# Redesigning a minibinder against a CBS domain-containing protein

The target is a CBS domain-containing protein.

Target sequence: MEISSFLLPKDQVAYITSSISMREALEQLENHYYSAIPIIDDAGKYVGTLSEGDLLWKLKNTDGLSFANMNEVTVGTIQRHVHNESVEIHAQMEDMLTLAADQNFVPVVDDSGIFLGIIRRKDIIEYYTRNITD

Starting binder: QSSSELRETLIAFARAFKKRFVYILKESGLLSSVSSLSPEEIMDILFDYYEKNGFGPDDDDYDVDDDDVEIVLSIFQR

The predicted pose of the binder on its target:
Amino acid sequence: MEISSFLLPKDQVAYITSSISMREALEQLENHYYSAIPIIDDAGKYVGTLSEGDLLWKLKNTDGLSFANMNEVTVGTIQRHVHNESVEIHAQMEDMLTLAADQNFVPVVDDSGIFLGIIRRKDIIEYYTRNITD
Amino acid sequence: QSSSELRETLIAFARAFKKRFVYILKESGLLSSVSSLSPEEIMDILFDYYEKNGFGPDDDDYDVDDDDVEIVLSIFQR
């Protein structure tokens, strides 16, 4: 079983760029029911993960920040507290499973760090649960 | 910041984090009393939760009722 068998490709995944505003990021999270979302740079490389907790932390720790002026804050300036580590598409299944134990999704990249999509812990659990209970 | 401004911000976060928001209140034992909490108290509860539990995501397995989500959102919108 290759890790590509679990891949949710980039065109089926919500992601953001570091150049969008905090308001836009909040709207993306609202529309997709994710507590965290991958951040991609302008070259298409995976650079990190933004979480709902990062947004709340930014709000609480920035005097005068509110929903009314969130469009003035760029995602790239928000301190991140969640560090979902990525795997390469050709990595061993064991390496991916080790990350999935600690991360609700595992970003997948190519040899150059270009974001290819994610693997969801939920899909891994469903696959192995189906194969055991059937 | 004004209480009204904080309430509008809480509504935006509740809309974005729906099930997570309800889950945090439930895990804090405050779901049944949410209508009696000020916006400031709710923000402190949310921040305390993330500081204690990390900012890590378990967003796919929230055991919360959709009816509870609607009730919480309606309290902030009334």

Every structure and outcome here comes from comparing computed models, and none is measured.

## Round 1: tyrosine in place of Phe17, glutamine in place of Tyr50, threonine in place of Phe55

Problem: Binder Phe17 touches target Leu26, Leu29 and Glu52, Tyr50 hydrogen-bonds to that glutamate, and Phe55 meets target Trp57 and His81. True or false: these mutations strengthen predicted binding.

Solution: False; predicted binding gets much weaker, and the starting design remains the incumbent, the best so far. The variant finds no reliable placement, possibly because two aromatic rings leave the interface together.

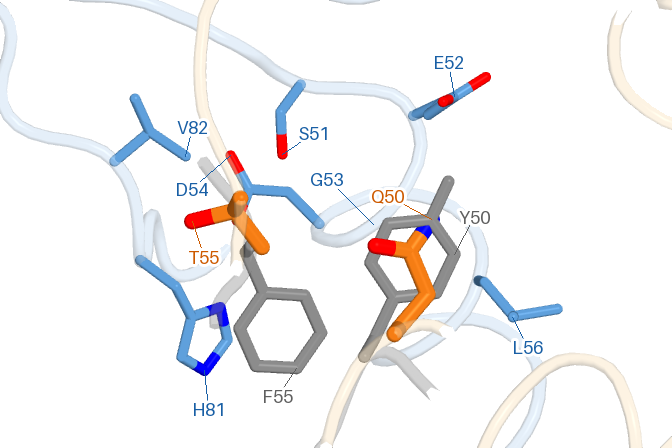
Threonine in place of Phe55 and glutamine in place of Tyr50, overlaid on the earlier pose near target Glu52 and His81, with old side chains gray, new ones orange and target residues blue. Each close-up shows one of several predicted models, with close polar atoms joined by dashes; the text counts only contacts that most of the models share.

## Round 2: glutamine in place of Thr9, lysine in place of Tyr50

Problem: Binder Thr9 hydrogen-bonds to the backbone of target Phe67, while Tyr50 covers target Glu52, Gly53 and Leu56. Is the predicted effect on affinity enhancing, neutral or detrimental?

Solution: Strongly detrimental. The modelled complex is uncertain; flexible side chains may substitute poorly for a compact threonine and a flat ring.

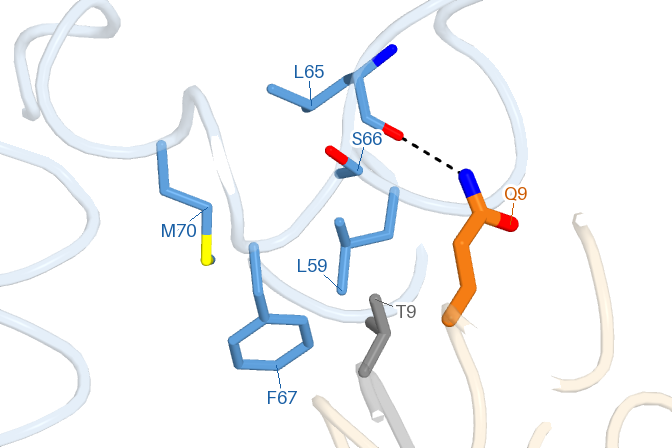
Glutamine in place of Thr9, near target Leu59 and Phe67.

## Round 3: leucine in place of Met43, asparagine in place of Asp44

Problem: In binder helix 3, Met43 touches target Leu56 and Leu59, and Asp44 forms a salt bridge with target Lys60. Does the variant retain, exceed or fall short of the incumbent's predicted binding?

Solution: It far exceeds it, and both mutations carry forward. Leu43 rests against target Leu59 and Lys60, and Asn44 hydrogen-bonds to that lysine. Leucine may fit better while asparagine preserves a polar link, but their contributions cannot be separated.

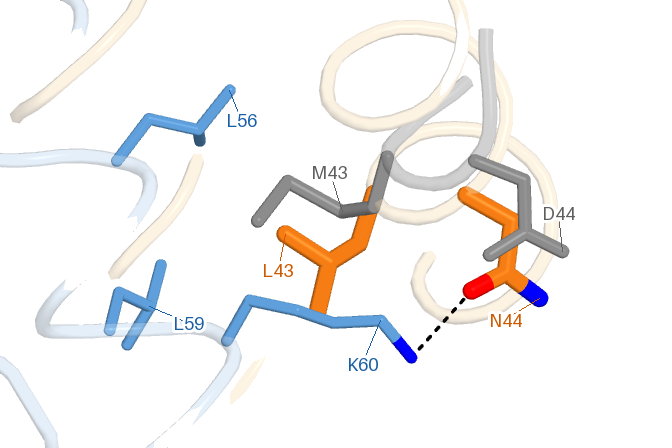
Leucine in place of Met43 and asparagine in place of Asp44, near target Leu56, Leu59 and Lys60.

## Round 4: arginine in place of Ala16, alanine in place of Leu43

Problem: Binder Ala16 sits against target Leu26 and Glu30, and Leu43 against target Leu59 and Lys60. True or false: this pair improves predicted binding.

Solution: False; predicted binding weakens sharply, with no dependable docking. Arginine may crowd a tight spot, while alanine offers less hydrophobic surface than leucine.

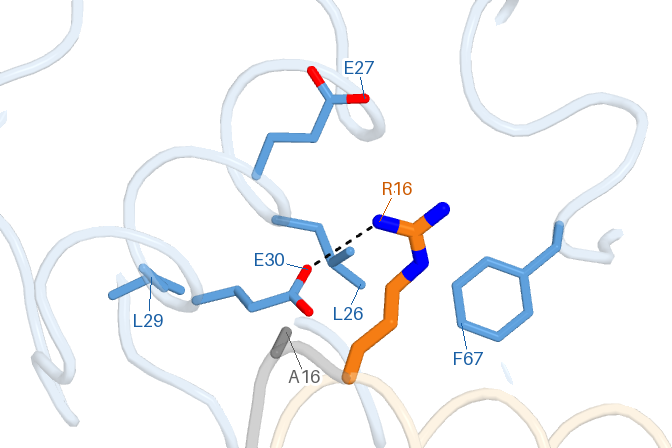
Arginine in place of Ala16, near target Leu26 and Glu30.

## Round 5: tyrosine in place of Phe55, alanine in place of Asp59

Problem: In a binder loop, Phe55 touches target Gly53, Trp57 and His81, and Asp59 grazes target Arg121. Classify the predicted effect: enhancing, neutral or detrimental?

Solution: Strongly detrimental. Tyr55 now meets target Val82, and Ala59 target Tyr33. The binder shifts and its Thr9 loses the hydrogen bond to target Phe67, which may contribute to the decline.

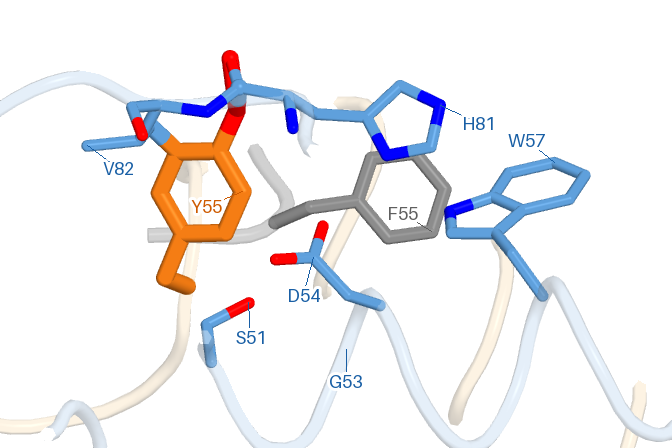
Tyrosine in place of Phe55, near target Trp57, His81 and Val82.

## Round 6: valine in place of Glu8, asparagine in place of Arg15, tyrosine in place of Lys18

Problem: Binder Glu8 brushes target Phe67, Arg15 touches target Glu30, and Lys18 meets target Tyr33. Does the variant retain, exceed or fall short of the incumbent's modelled binding?

Solution: It falls far short. Val8 and Tyr18 lack lasting contacts, and Asn15 scarcely reaches target Glu30. Removing positive charges near that glutamate may be costly.

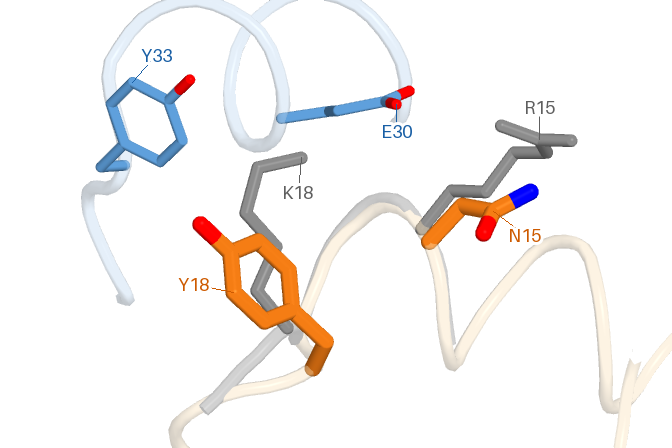
Tyrosine in place of Lys18 and asparagine in place of Arg15, near target Glu30 and Tyr33.

## Round 7: serine in place of Thr9, valine in place of Pro57, asparagine in place of Asp58

Problem: Binder Thr9 contacts target Leu59, Ser66 and Phe67. Pro57 lies against target Ala36 and Val82, and Asp58 skims target Ser35. True or false: these mutations strengthen predicted binding.

Solution: False; predicted binding is much weaker. Asn58 gains hydrogen bonds to target Asn84 and Asn104, but Ser9 and Val57 hardly engage, and binder Leu43 and Asn44 lose contacts. The new bonds apparently cannot compensate.

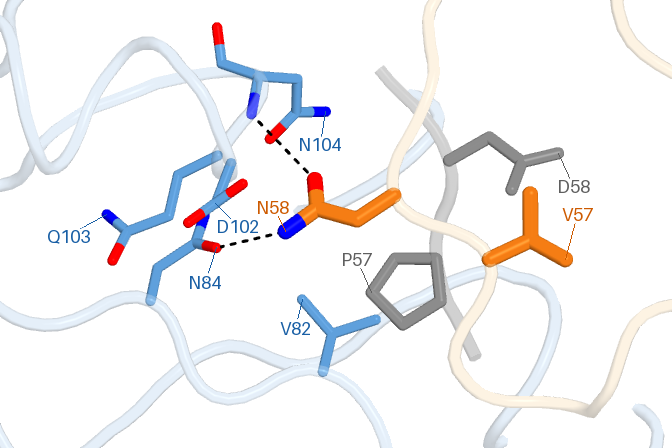
Asparagine in place of Asp58 and valine in place of Pro57, near target Val82 and Asn104, with the old binder overlaid on the new pose.

## Round 8: methionine in place of Gln1 and Phe17, tyrosine in place of Phe55

Problem: Binder Gln1 has no consistent partner, Phe17 touches target Glu52 and Leu56, and Phe55 meets target Gly53, Trp57 and His81. Is the predicted effect enhancing, neutral or detrimental?

Solution: Enhancing, and this variant becomes the incumbent. Met1 reaches target Ser66, while Met17 and Tyr55 preserve their predecessors' contacts. Tyr55 also appears in round 5, so its effect seems to depend on the accompanying mutations.

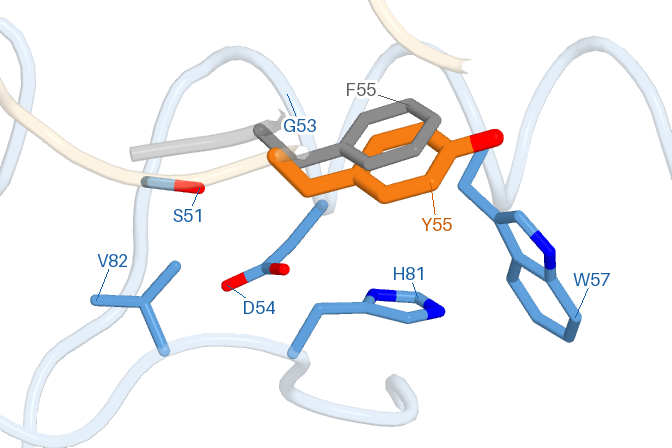
Tyrosine in place of Phe55, near target Ser51, Trp57 and His81.

## Round 9: phenylalanine in place of Met1, histidine in place of Arg20 and Tyr55

Problem: Binder Met1 touches target Ser66, Arg20 forms a salt bridge with target Glu52, and Tyr55 lies against target Trp57 and His81. Does the variant retain, exceed or fall short of the incumbent's predicted binding?

Solution: It falls far short. Phe1 meets target Gly64, His20 hydrogen-bonds to target Glu52, and His55 disengages. Histidine is mostly uncharged, and losing both the salt bridge and the loop packing probably hurts.

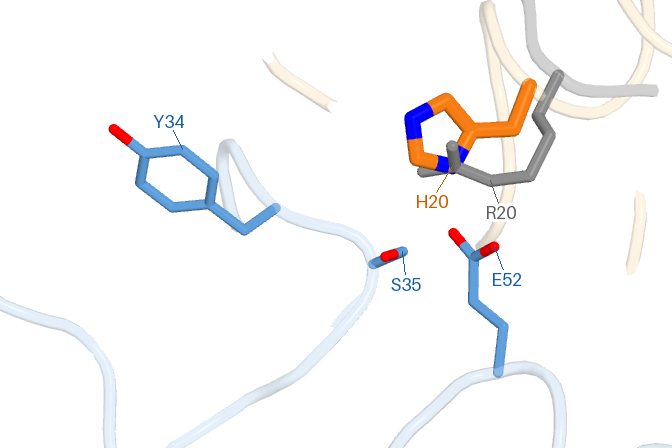
Histidine in place of Arg20, near target Ser35 and Glu52.

## Round 10: leucine in place of Ala16 and Tyr50, asparagine in place of Asp61

Problem: Binder Ala16 touches target Leu26 and Leu29, Tyr50 hydrogen-bonds to target Glu52, and Asp61 grazes target Tyr33. True or false: these mutations improve modelled binding.

Solution: False; modelled binding drops steeply, leaving the placement uncertain. Leucine may be too bulky at position 16, and it lacks tyrosine's hydroxyl at 50.

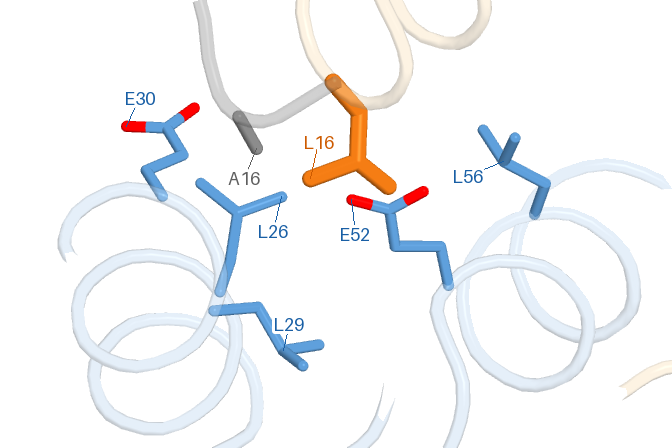
Leucine in place of Ala16, near target Leu26 and Leu29.

## Round 11: leucine in place of Glu8, valine in place of Arg20, isoleucine in place of Phe47

Problem: Binder Glu8 touches target Phe67, Arg20 bonds with target Ser35 and Glu52, and Phe47 spans target Leu56, Leu59 and Lys60. Classify the predicted effect: enhancing, neutral or detrimental?

Solution: Strongly detrimental. Leu8 disengages, Val20 touches target Glu52 without pairing charges, and Ile47 misses target Leu59. Lost polar bonds and reduced packing may both matter.

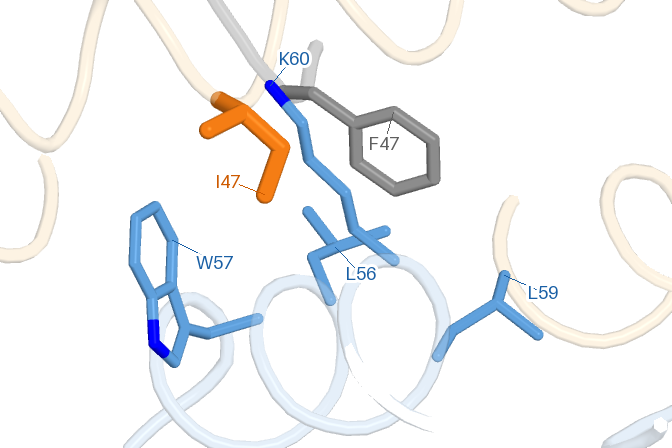
Isoleucine in place of Phe47, near target Leu56, Leu59 and Lys60.

## Round 12: valine in place of Thr9, lysine in place of Arg20

Problem: Binder Thr9 hydrogen-bonds to target Phe67, and Arg20 bonds with target Ser35 and Glu52. Does the variant retain, exceed or fall short of the incumbent's predicted binding?

Solution: It falls far short, yielding no trustworthy arrangement. Valine resembles threonine in shape but lacks its hydroxyl, a plausible cause that this pair does not isolate.

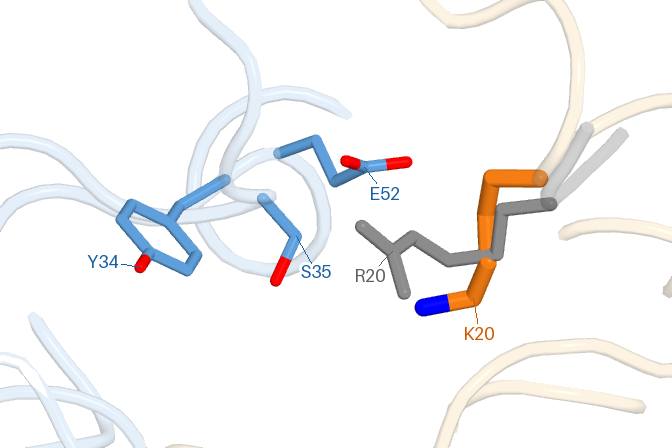
Lysine in place of Arg20, overlaid on the earlier pose near target Ser35 and Glu52.

## Round 13: asparagine in place of Glu5 and Arg20, glutamate in place of Phe13

Problem: Binder Glu5 brushes target Ser66, Arg20 pairs with target Glu52, and Phe13 nestles among target Leu26, Leu55, Leu56, Leu59 and Met70. True or false: these mutations strengthen predicted binding.

Solution: False; predicted binding is far weaker, with no settled docking. Burying a charge in that hydrophobic pocket would probably be expensive.

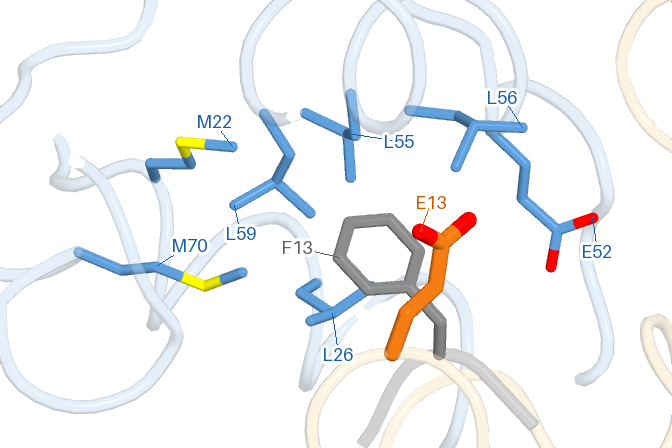
Glutamate in place of Phe13, near target Leu26, Leu55 and Met70.

## Round 14: arginine in place of Phe13, methionine in place of Lys18, asparagine in place of Pro57

Problem: Binder Phe13 fills the same pocket, Lys18 hydrogen-bonds to the backbone of target Glu30, and Pro57 touches target Val82. Is the predicted effect enhancing, neutral or detrimental?

Solution: Strongly detrimental, and the binder cannot be reliably placed. The pocket probably suits positive charge no better than negative, and methionine cannot donate lysine's hydrogen bond.

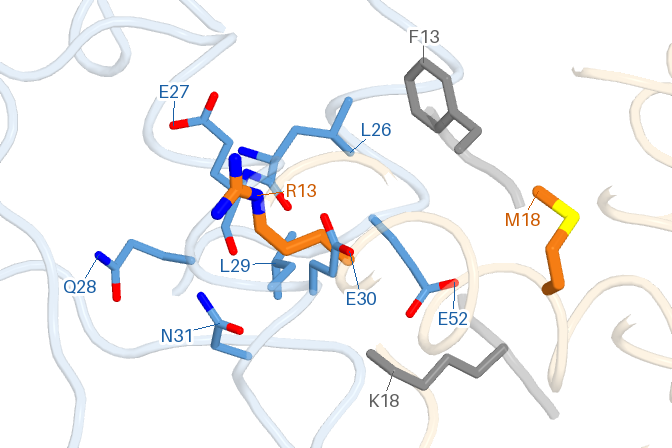
Arginine in place of Phe13 and methionine in place of Lys18, overlaid on the earlier pose near target Leu26 and Glu30.

## Round 15: histidine in place of Glu8, lysine in place of Arg15, leucine in place of Phe47

Problem: Binder Glu8 meets target Phe67, Arg15 touches target Glu30, and Phe47 covers target Leu56, Leu59 and Lys60. Does the variant retain, exceed or fall short of the incumbent's computed binding?

Solution: It falls far short. The complex is too uncertain for contacts to explain why, though this result and round 11 both fit a preference for a ring at position 47.

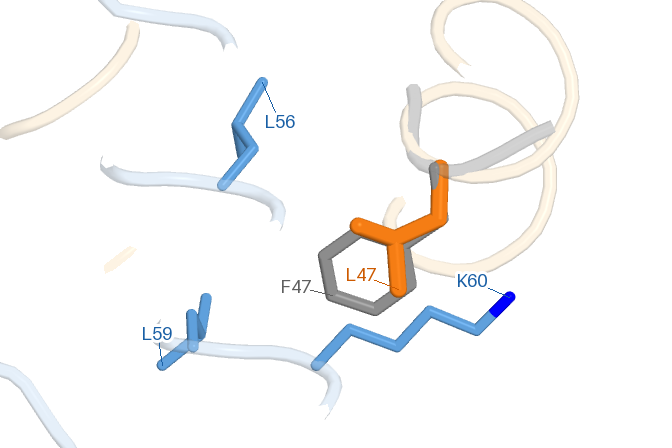
Leucine in place of Phe47, overlaid on the earlier pose near target Leu56, Leu59 and Lys60.

## Round 16: arginine in place of Ala12, lysine in place of Arg20

Problem: Binder Ala12 touches target Phe67, and Arg20 bonds with target Ser35 and Glu52. True or false: this pair strengthens predicted binding.

Solution: True, predicted binding improves, and both mutations are kept. Arg12 touches target Leu26 and Phe67 and forms a salt bridge with target Glu30, a likely source of the gain. Lys20 preserves the bridge to target Glu52, suggesting that Val9 is the greater liability in round 12.

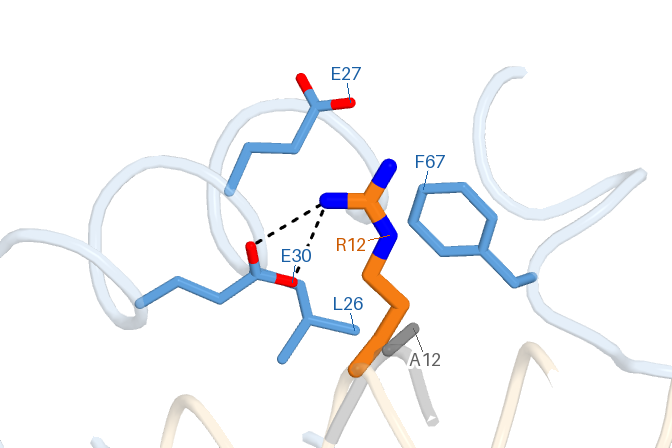
Arginine in place of Ala12, near target Leu26, Glu30 and Phe67.

## Round 17: valine in place of Phe13, histidine in place of Ala16

Problem: Binder Phe13 occupies the leucine-rich pocket, and Ala16 adjoins target Leu29 and Glu30. Classify the predicted effect: enhancing, neutral or detrimental?

Solution: Strongly detrimental, with no dependable placement. Valine may underfill the pocket while histidine crowds its rim.

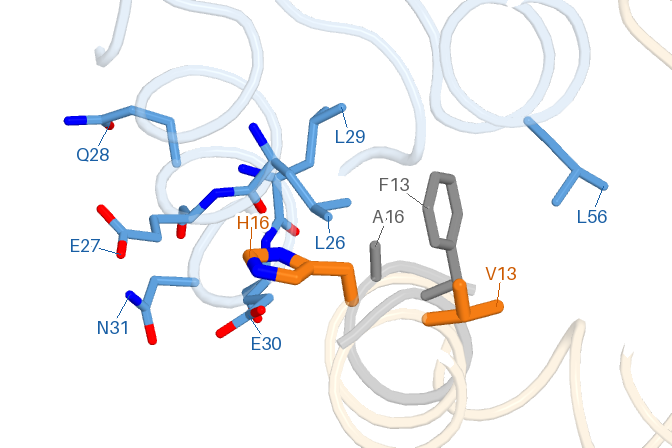
Histidine in place of Ala16 and valine in place of Phe13, overlaid on the earlier pose near target Leu26, Leu29 and Leu56.

## What this target wants from a binder

The best design combines rounds 3, 8 and 16, and is predicted to bind far better than the start, with a confidently modelled interface.

Final binder: MSSSELRETLIRFARAMKKKFVYILKESGLLSSVSSLSPEEILNILFDYYEKNGYGPDDDDYDVDDDDVEIVLSIFQR

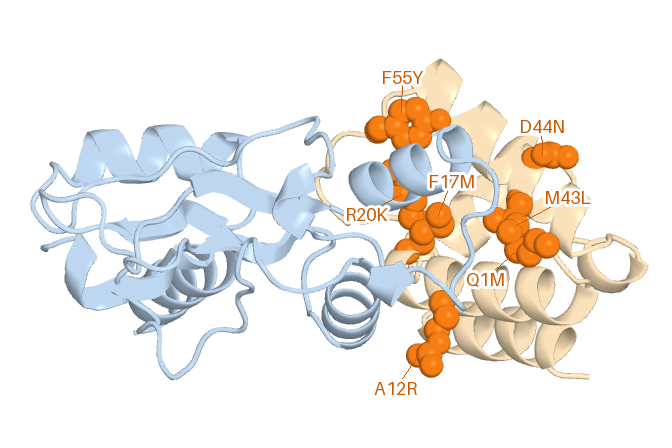
The final complex, with the target pale blue, the binder pale orange and side chains that differ from the start as orange spheres.

Because mutations always come in groups, each positional preference is an inference. The predictions favor a large hydrophobic side chain at binder position 13, filling the pocket of target Leu26, Leu55, Leu56, Leu59 and Met70, with a small alanine nearby at 16. They also favor aromatic rings at binder positions 47, 50 and 55, along the target helix from Glu52 to Lys60.

Around this core, the favored binder keeps Thr9 for the backbone of target Phe67, Lys18 for the backbone of target Leu29 and His32, and Pro57 against target Val82. It offers arginines at 12 and 15 to target Glu30, and lysine or arginine at 20 to target Glu52. Binder Leu43 and Asn44 are favored as a pair, although their direct contacts do not persist in the final model.

The predictions argue against charging or shrinking position 13, enlarging 16, removing the rings at 47, 50 and 55, or neutralizing 20. Even a conservative replacement of Thr9 looks risky.